Client: The target is a DUF559 domain-containing protein from Robiginitomaculaceae: MTIKYARALRKNQTRAEDIFWREVRNRLFLNLKFRRQVPIDKYIADFVCEQEKLIIELDGDQHTENEAYDEERTRMLENHGYRVVRYWNEDLYEGLDRVFEELSCLIGDARAERGYKNGK

The starting minibinder is: SPSDYFISLYSIQRSRDGKIIKLVFELSNRRTGEVKTVTITVDKARAREDLARNLRRIEREHGVDIAEMFAERLLRLVFN

A model of the two together, with the target as the first chain:
């Protein structure tokens, strides 16, 4: 029973990761390069866009409510200069367009801020 | 002056059932370099009431022009 449950959790996580990857691979999203399963320090990030210093983490049924662990992971990744954004797998299944509209907003704001500073 | 300010969406986080939205913004003063965090939490069952409450708070703390800037962003992000 426990082994079958663990396999189902991994399969569902892979599905969400495939959905996200299909949207960002080959520079399809904003002409940005995303990489999958990127080791950063002691953690493996689900998706990284180095150009934007952006990490996307997808959480599924295997994600337990452990605020201390999540805070430590985020703090360590942020100490390496990354912004960490988390989505539930359900956000991809049920609101994929919304997820990418939000990501466009996050990235657009960051680009606008950089453009202002660089322009003067 | 409101032209000195820039609003940047830093993160969006939803409860797993999608009914609670937490938006974290950074409000940056381009002249001074000061950055303030503005966090807005909305229960979608009371979205209009929660937005109004948050916008009144932002207006009180940061002024009418800043609250108008947030209103535009929040309507797009909350009512998608």
């Amino acid at each position: 029973m426990t082994i079958k449950y663990a396999r189902a959790l991994r399969k569902n996580q892979t599905r969400a990761e495939d959905i996200f990857w299909r949207e960002v691979r080959n520079r399809l999203f904003l002409n940005l390069k995303f990489r999958r399963q990127v080791p950063i320090d002691k953690y493996i990030a689900d998706f990284v866009c180095e150009q934007e210093k952006l990490i996307i983490e997808l959480d599924g049924d295997q994600h337990t409510e452990n605020e201390a662990y999540d805070e430590e992971r985020t703090r360590m990744l942020e100490n390496h200069g990354y912004r960490v954004v988390r989505y539930w797998n359900e956000d991809l299944y049920e609101g994929l367009d919304r997820v990418f509209e939000e990501l466009s907003c996050l990235i657009g704001d960051a680009r606008a801020e950089r453009g202002y500073k660089n322009g003067k | 002056s409101p032209s000195d300010y820039f609003i940047s969406l830093y993160s969006i986080q939803r409860s797993r059932d999608g009914k609670i939205i937490k938006l974290v913004f950074e409000l940056s003063n381009r002249r001074t370099g000061e950055v303030k965090t503005v966090t807005i939490t909305v229960d979608k069952a009371r979205a209009r009431e929660d937005l109004a409450r948050n916008l009144r708070r932002i207006e009180r703390e940061h002024g009418v022009d800043i609250a108008e800037m947030f209103a535009e962003r929040l309507l797009r992000l909350v009512f998608n």

Consultant: All structures and mutation effects here come from computational prediction, not from measurement.

Client: The first candidate has leucine in place of Ile7 and proline in place of Ser11. The old residues only graze the target's Asp109 and Leu106, respectively. What's the pair likely to do to binding?

Consultant: Likely diminish it greatly, leaving no reliable bound arrangement. Proline lacks a backbone amide hydrogen and may distort the binder's first strand, though neither mutation is isolated here.

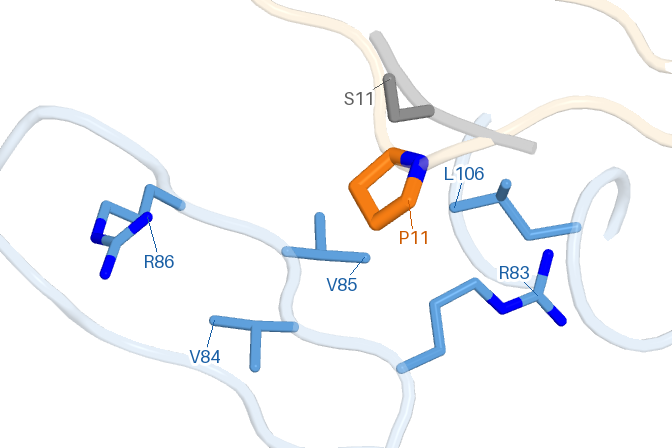
Proline (new, orange) in place of Ser11 (old, gray), overlaid on the parent's pose, with target residues including Arg83 and Leu106 in blue. Throughout, dashed lines are the polar contacts of just the one model drawn; the text goes by what most predictions agree on, which may be fewer bonds.

Client: I'm tempted to drop glycine in place of Ser11, beside target Leu106, from the panel. Would I miss a better binder?

Consultant: No, predicted binding is about the same. Glycine makes no lasting contact, suggesting that the serine side chain contributes little. The parent sequence stays, as it does unless a candidate improves on it.

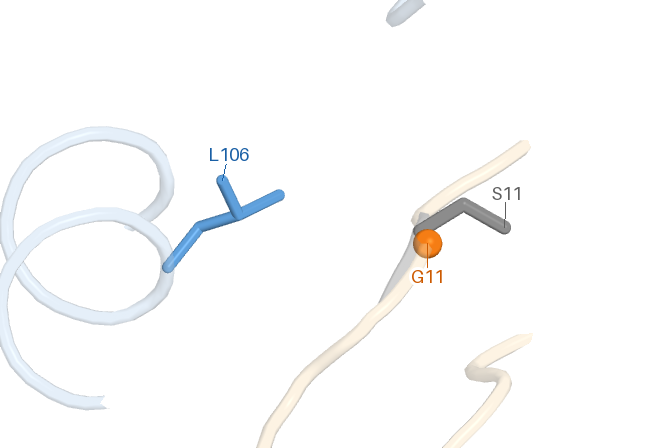
Glycine in place of Ser11, near target Leu106.

Client: Binder Tyr10 hydrogen-bonds to target Glu78 and Arg83. Arg14 forms a salt bridge with target Glu102, lies against Arg98 and makes a backbone hydrogen bond with Trp88. Arg16 bridges to target Asp61 and Glu90. Do glutamate in place of Tyr10, tryptophan in place of Arg14 and leucine in place of Arg16 strengthen binding?

Consultant: No, modelled binding gets far weaker, and the binder's placement becomes uncertain. Losing three salt bridges is a plausible cause, but the blame can't be divided.

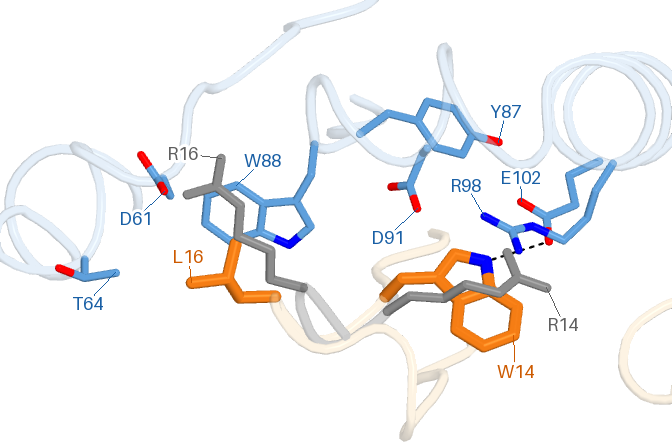
Tryptophan in place of Arg14 and leucine in place of Arg16, with target Asp61, Trp88, Arg98 and Glu102.

Client: Binder Leu9 rests on target Cys105 and Leu106, with backbone hydrogen bonds to Arg83 and Asp109. With lysine in place of Leu9, how well does it bind?

Consultant: Probably much less well, with no convincing docked position. That greasy patch on the target's helix presumably can't accommodate a charge, which is costly to take out of water.

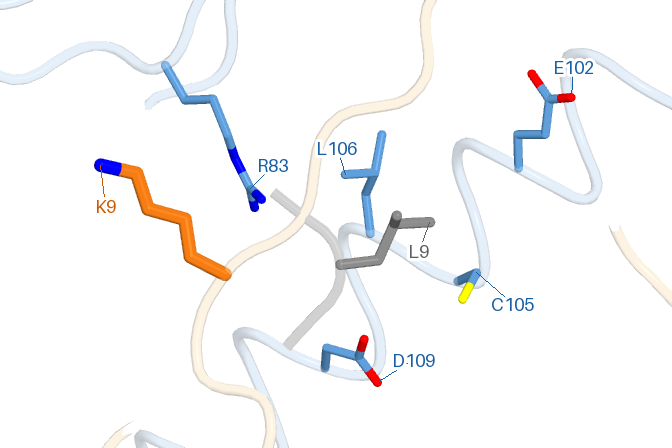
Lysine in place of Leu9, overlaid on the parent's pose near target Cys105 and Leu106.

Client: What's leucine in place of Arg16 likely to do alone? That loop arginine lies on target Trp88 while pairing with Asp61 and Glu90.

Consultant: Likely diminish binding, and no clear complex emerges. Leucine can't pair with either acid, so the positive charge probably helps anchor this loop.

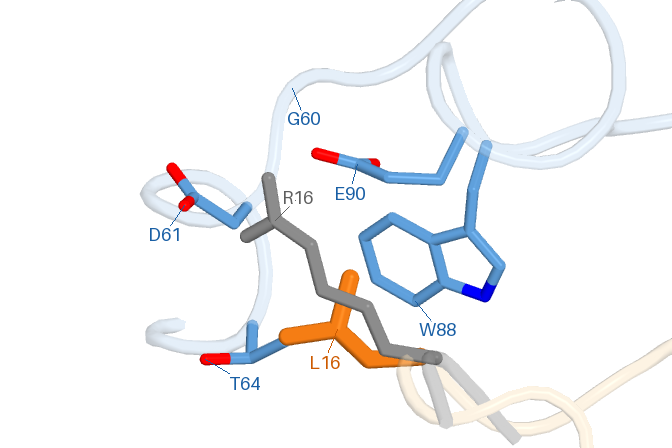
Leucine in place of Arg16, with target Asp61, Trp88 and Glu90.

Client: Another candidate combines glycine in place of Ser11, which brushes target Leu106, with glutamate in place of Lys19, a loop residue with no stable target contact. Would skipping it cost me a better binder?

Consultant: No, expect similar binding. Neither new residue engages the target. Binder Arg30 gains a backbone hydrogen bond with target Tyr116, without evident benefit.

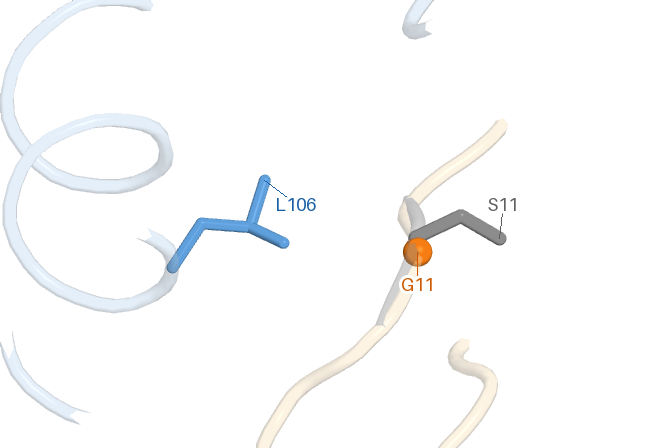
Glycine in place of Ser11, beside target Leu106.

Client: Binder Phe6 covers target Asp109, Ala112 and Glu113, Leu9 sits on Cys105 and Leu106, and Arg73 pairs with Asp109. Do histidine in place of Phe6 and methionine in place of both Leu9 and Arg73 strengthen binding?

Consultant: No, predicted binding falls sharply, with no dependable placement. All three positions face one target helix, so altered packing and a lost salt bridge may add up.

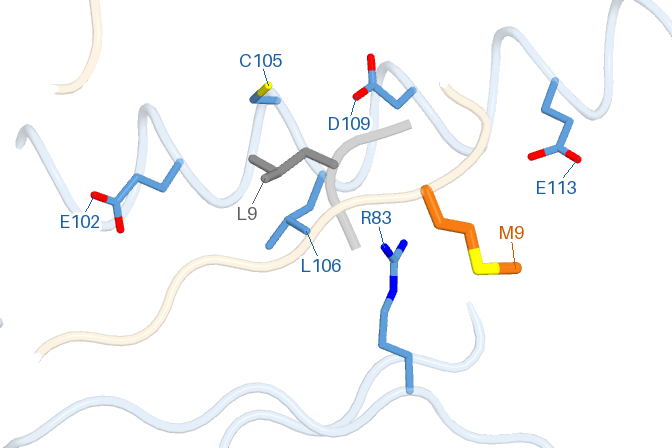
Methionine in place of Leu9, overlaid on the parent's pose near target Cys105, Leu106 and Asp109.

Client: Glu26, on the binder's second strand, has no consistent target contact. With arginine in place of Glu26, how well does it bind?

Consultant: Probably better than before. Arg26 forms a salt bridge with target Glu113, which apparently outweighs having the target's positive Lys117 nearby. Binder Asp4 and Tyr5 gain backbone hydrogen bonds with target Tyr116, and Phe6 settles against that ring, although Leu9 loses its bond to target Arg83. This becomes the parent sequence.

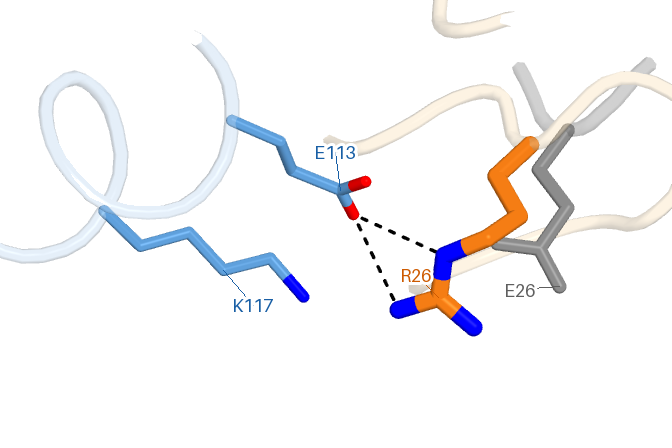
Arginine in place of Glu26, with target Glu113 and Lys117.

Client: What's tyrosine in place of Phe70 likely to do? That residue, in the binder's second helix, doesn't engage the target.

Consultant: Likely nothing to binding. The added hydroxyl finds no steady partner on the target, and Phe70 stays.

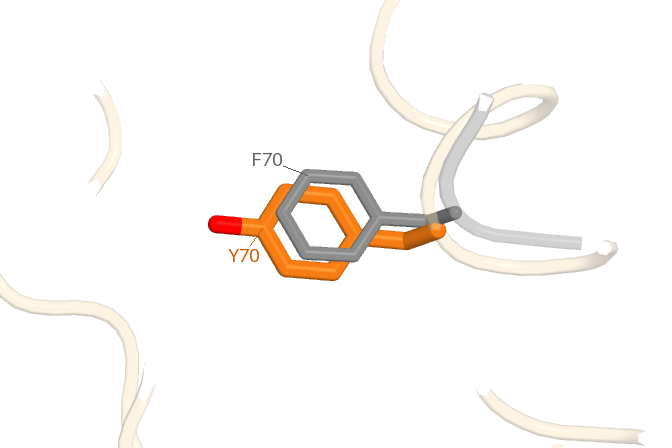
Tyrosine in place of Phe70, with no target residue close enough to draw.

Client: I'm tempted to drop the candidate with arginine in place of Tyr10, threonine in place of Ser28 and arginine in place of Asn80. Currently Tyr10 lies against target Arg83, Ser28 hydrogen-bonds to target Glu113, and Asn80 skims target Glu101. Would I miss a better binder?

Consultant: No, drop it; computed binding declines. Arg80 gains a salt bridge with Glu101, but Arg10 puts a positive charge beside Arg83, and Thr28 merely brushes target Tyr116. That tyrosine loses its contacts with binder Asp4, Tyr5 and Phe6 while gaining one with Arg30. Repulsion at position 10 is a reasonable suspect, though unproven.

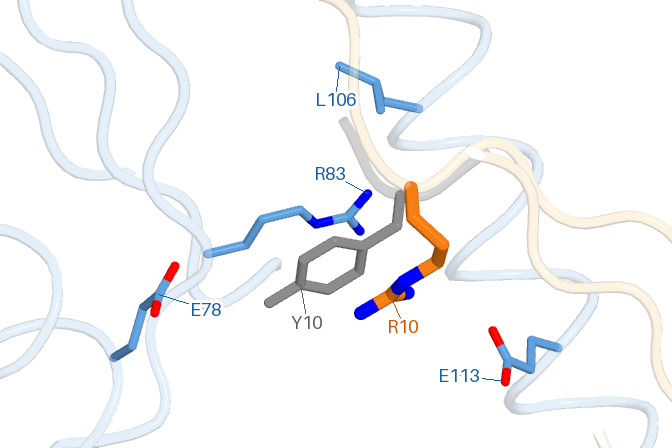
Arginine in place of Tyr10, with target Glu78 and Arg83.

Client: Does glutamine in place of Leu9, over target Cys105 and Leu106, strengthen binding?

Consultant: No, it's predicted to be far weaker, without a well-defined complex. Neutral glutamine fares as badly as lysine, which suggests the patch needs a hydrophobic partner and that avoiding charge isn't enough.

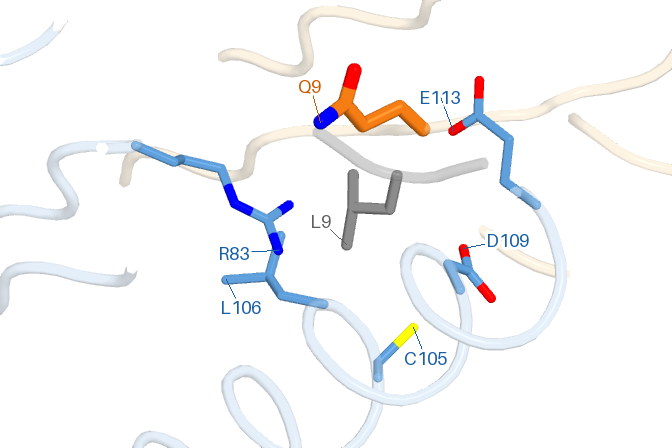
Glutamine in place of Leu9, overlaid on the parent's pose near target Cys105 and Leu106.

Client: Arg73 reaches from the binder's second helix to pair with target Asp109. With leucine in place of Arg73, how well does it bind?

Consultant: Probably less well than before. The shorter, uncharged leucine makes no lasting target contact, so the missing salt bridge is the likely reason.

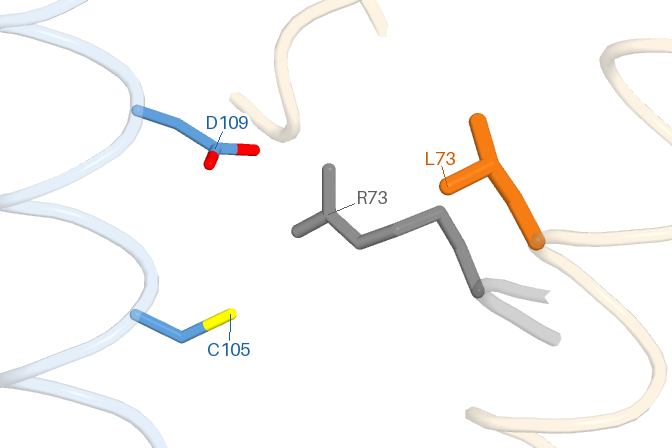
Leucine in place of Arg73, with target Cys105 and Asp109.

Client: Val35, on the binder's third strand, just reaches target Lys117. What's leucine in place of Val35 likely to do to binding?

Consultant: Likely nothing. Leucine grazes target Glu113 instead, trading one marginal contact for another, so valine stays.

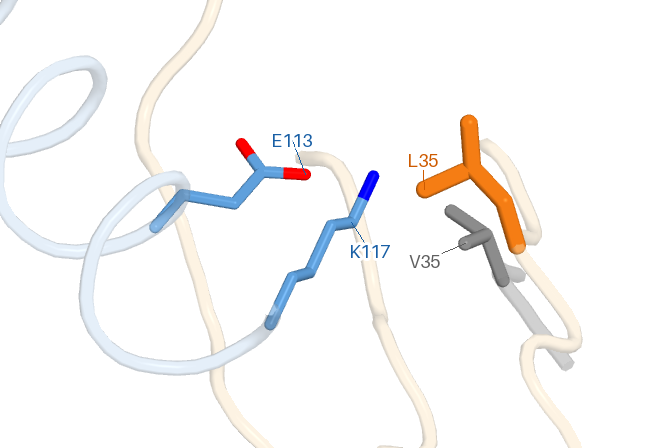
Leucine in place of Val35, with target Glu113 and Lys117.

Client: Binder Ser8 hydrogen-bonds to target Glu113, and Asn80 hardly meets target Glu101. If I drop the candidate with alanine in place of Ser8 and arginine in place of Asn80, do I miss a better binder?

Consultant: Yes, keep it; it's predicted to bind better. Ala8 nestles against target Asp109 and Glu113, and Arg80 pairs with Glu101. Either could explain the gain, and the same salt bridge appears in the weaker Arg10 candidate, so it guarantees nothing. Both mutations join the parent sequence.

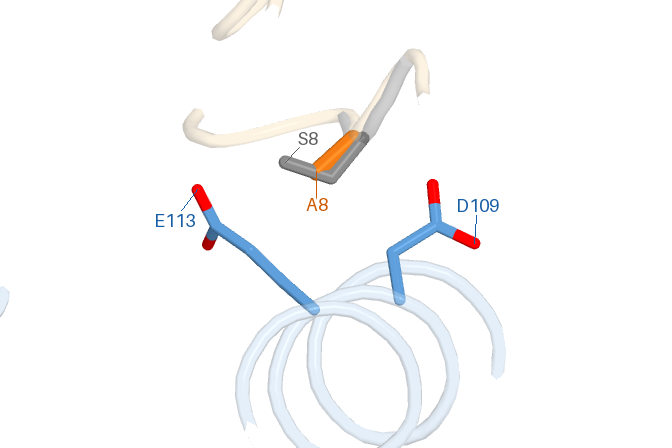
Alanine in place of Ser8, with target Asp109 and Glu113.

Client: Does methionine in place of Arg73, the partner of target Asp109, strengthen binding by itself?

Consultant: No, modelled binding gets weaker. Methionine scarcely reaches Asp109, and binder Leu9 loses contact with target Cys105. With leucine also falling short here, charge seems to be what matters.

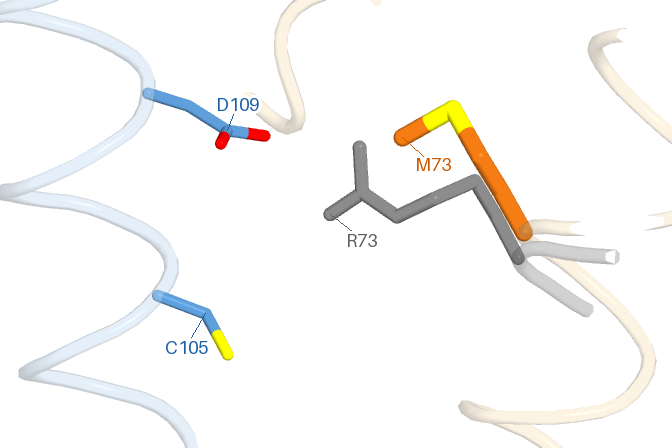
Methionine in place of Arg73, with target Cys105 and Asp109.

Client: Take glycine in place of Ser11, threonine in place of Ser28 and serine in place of Ala67. Ser11 grazes target Leu106, Ser28 hydrogen-bonds to target Glu113, and Ala67 sits in a loop without a target partner. How well does that candidate bind?

Consultant: Probably better than before, so all three carry forward. Thr28 keeps the hydrogen bond and adds packing against target Tyr116 and Lys117, while Gly11 and Ser67 add no contacts. Binder Leu77 now meets target Glu101, Glu102 and Cys105, although binder Tyr5, Ala8 and Leu9 each lose a contact. Threonine's extra methyl may help, but it isn't isolated, and it doesn't pack this way in the Arg10 candidate.

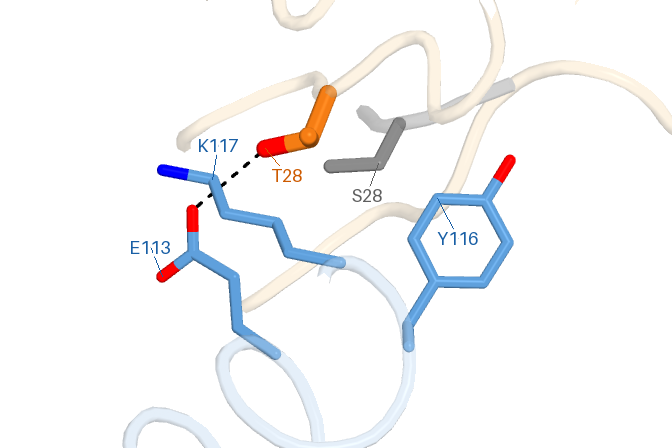
Threonine in place of Ser28, with target Glu113, Tyr116 and Lys117.

Client: Which design is best overall?

Consultant: That last candidate, predicted to bind far better than the start. It carries Ala8, Gly11, Arg26, Thr28, Ser67 and Arg80: SPSDYFIALYGIQRSRDGKIIKLVFRLTNRRTGEVKTVTITVDKARAREDLARNLRRIEREHGVDISEMFAERLLRLVFR

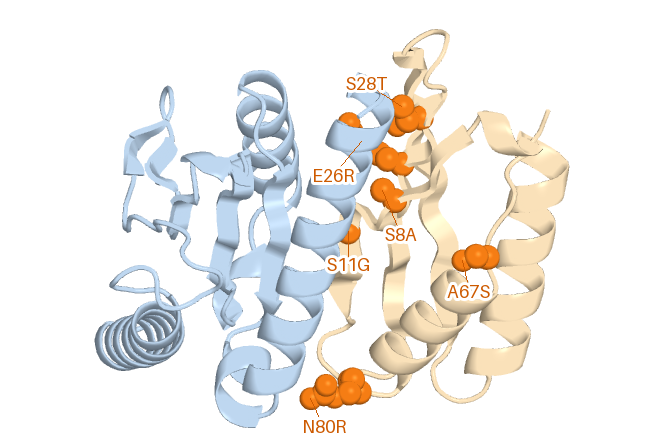
The final complex, with the target pale blue, the binder pale orange and side chains that differ from the start as orange spheres.

Client: So what does this target want from a binder?

Consultant: The predictions favor arginines facing the target's acids: binder Arg16 at Asp61 and Glu90, Arg26 at Glu113, and Arg73 at Asp109, each supported by single mutations. Arg14 at Glu102 and Arg80 at Glu101 fit the pattern, though they change only in combinations.

They also favor a hydrophobic leucine at binder position 9, against target Leu106. Less certainly, they favor aromatic Phe6 and Tyr10 on the first strand, small Ala8 between them, and Thr28 beside target Tyr116. They argue against polar residues at 9 and hydrophobic replacements at 16 or 73, and possibly against proline in the first strand or a positive charge facing target Arg83. Conservative changes at binder positions with little or no contact, such as 35 and 70, appear to offer nothing.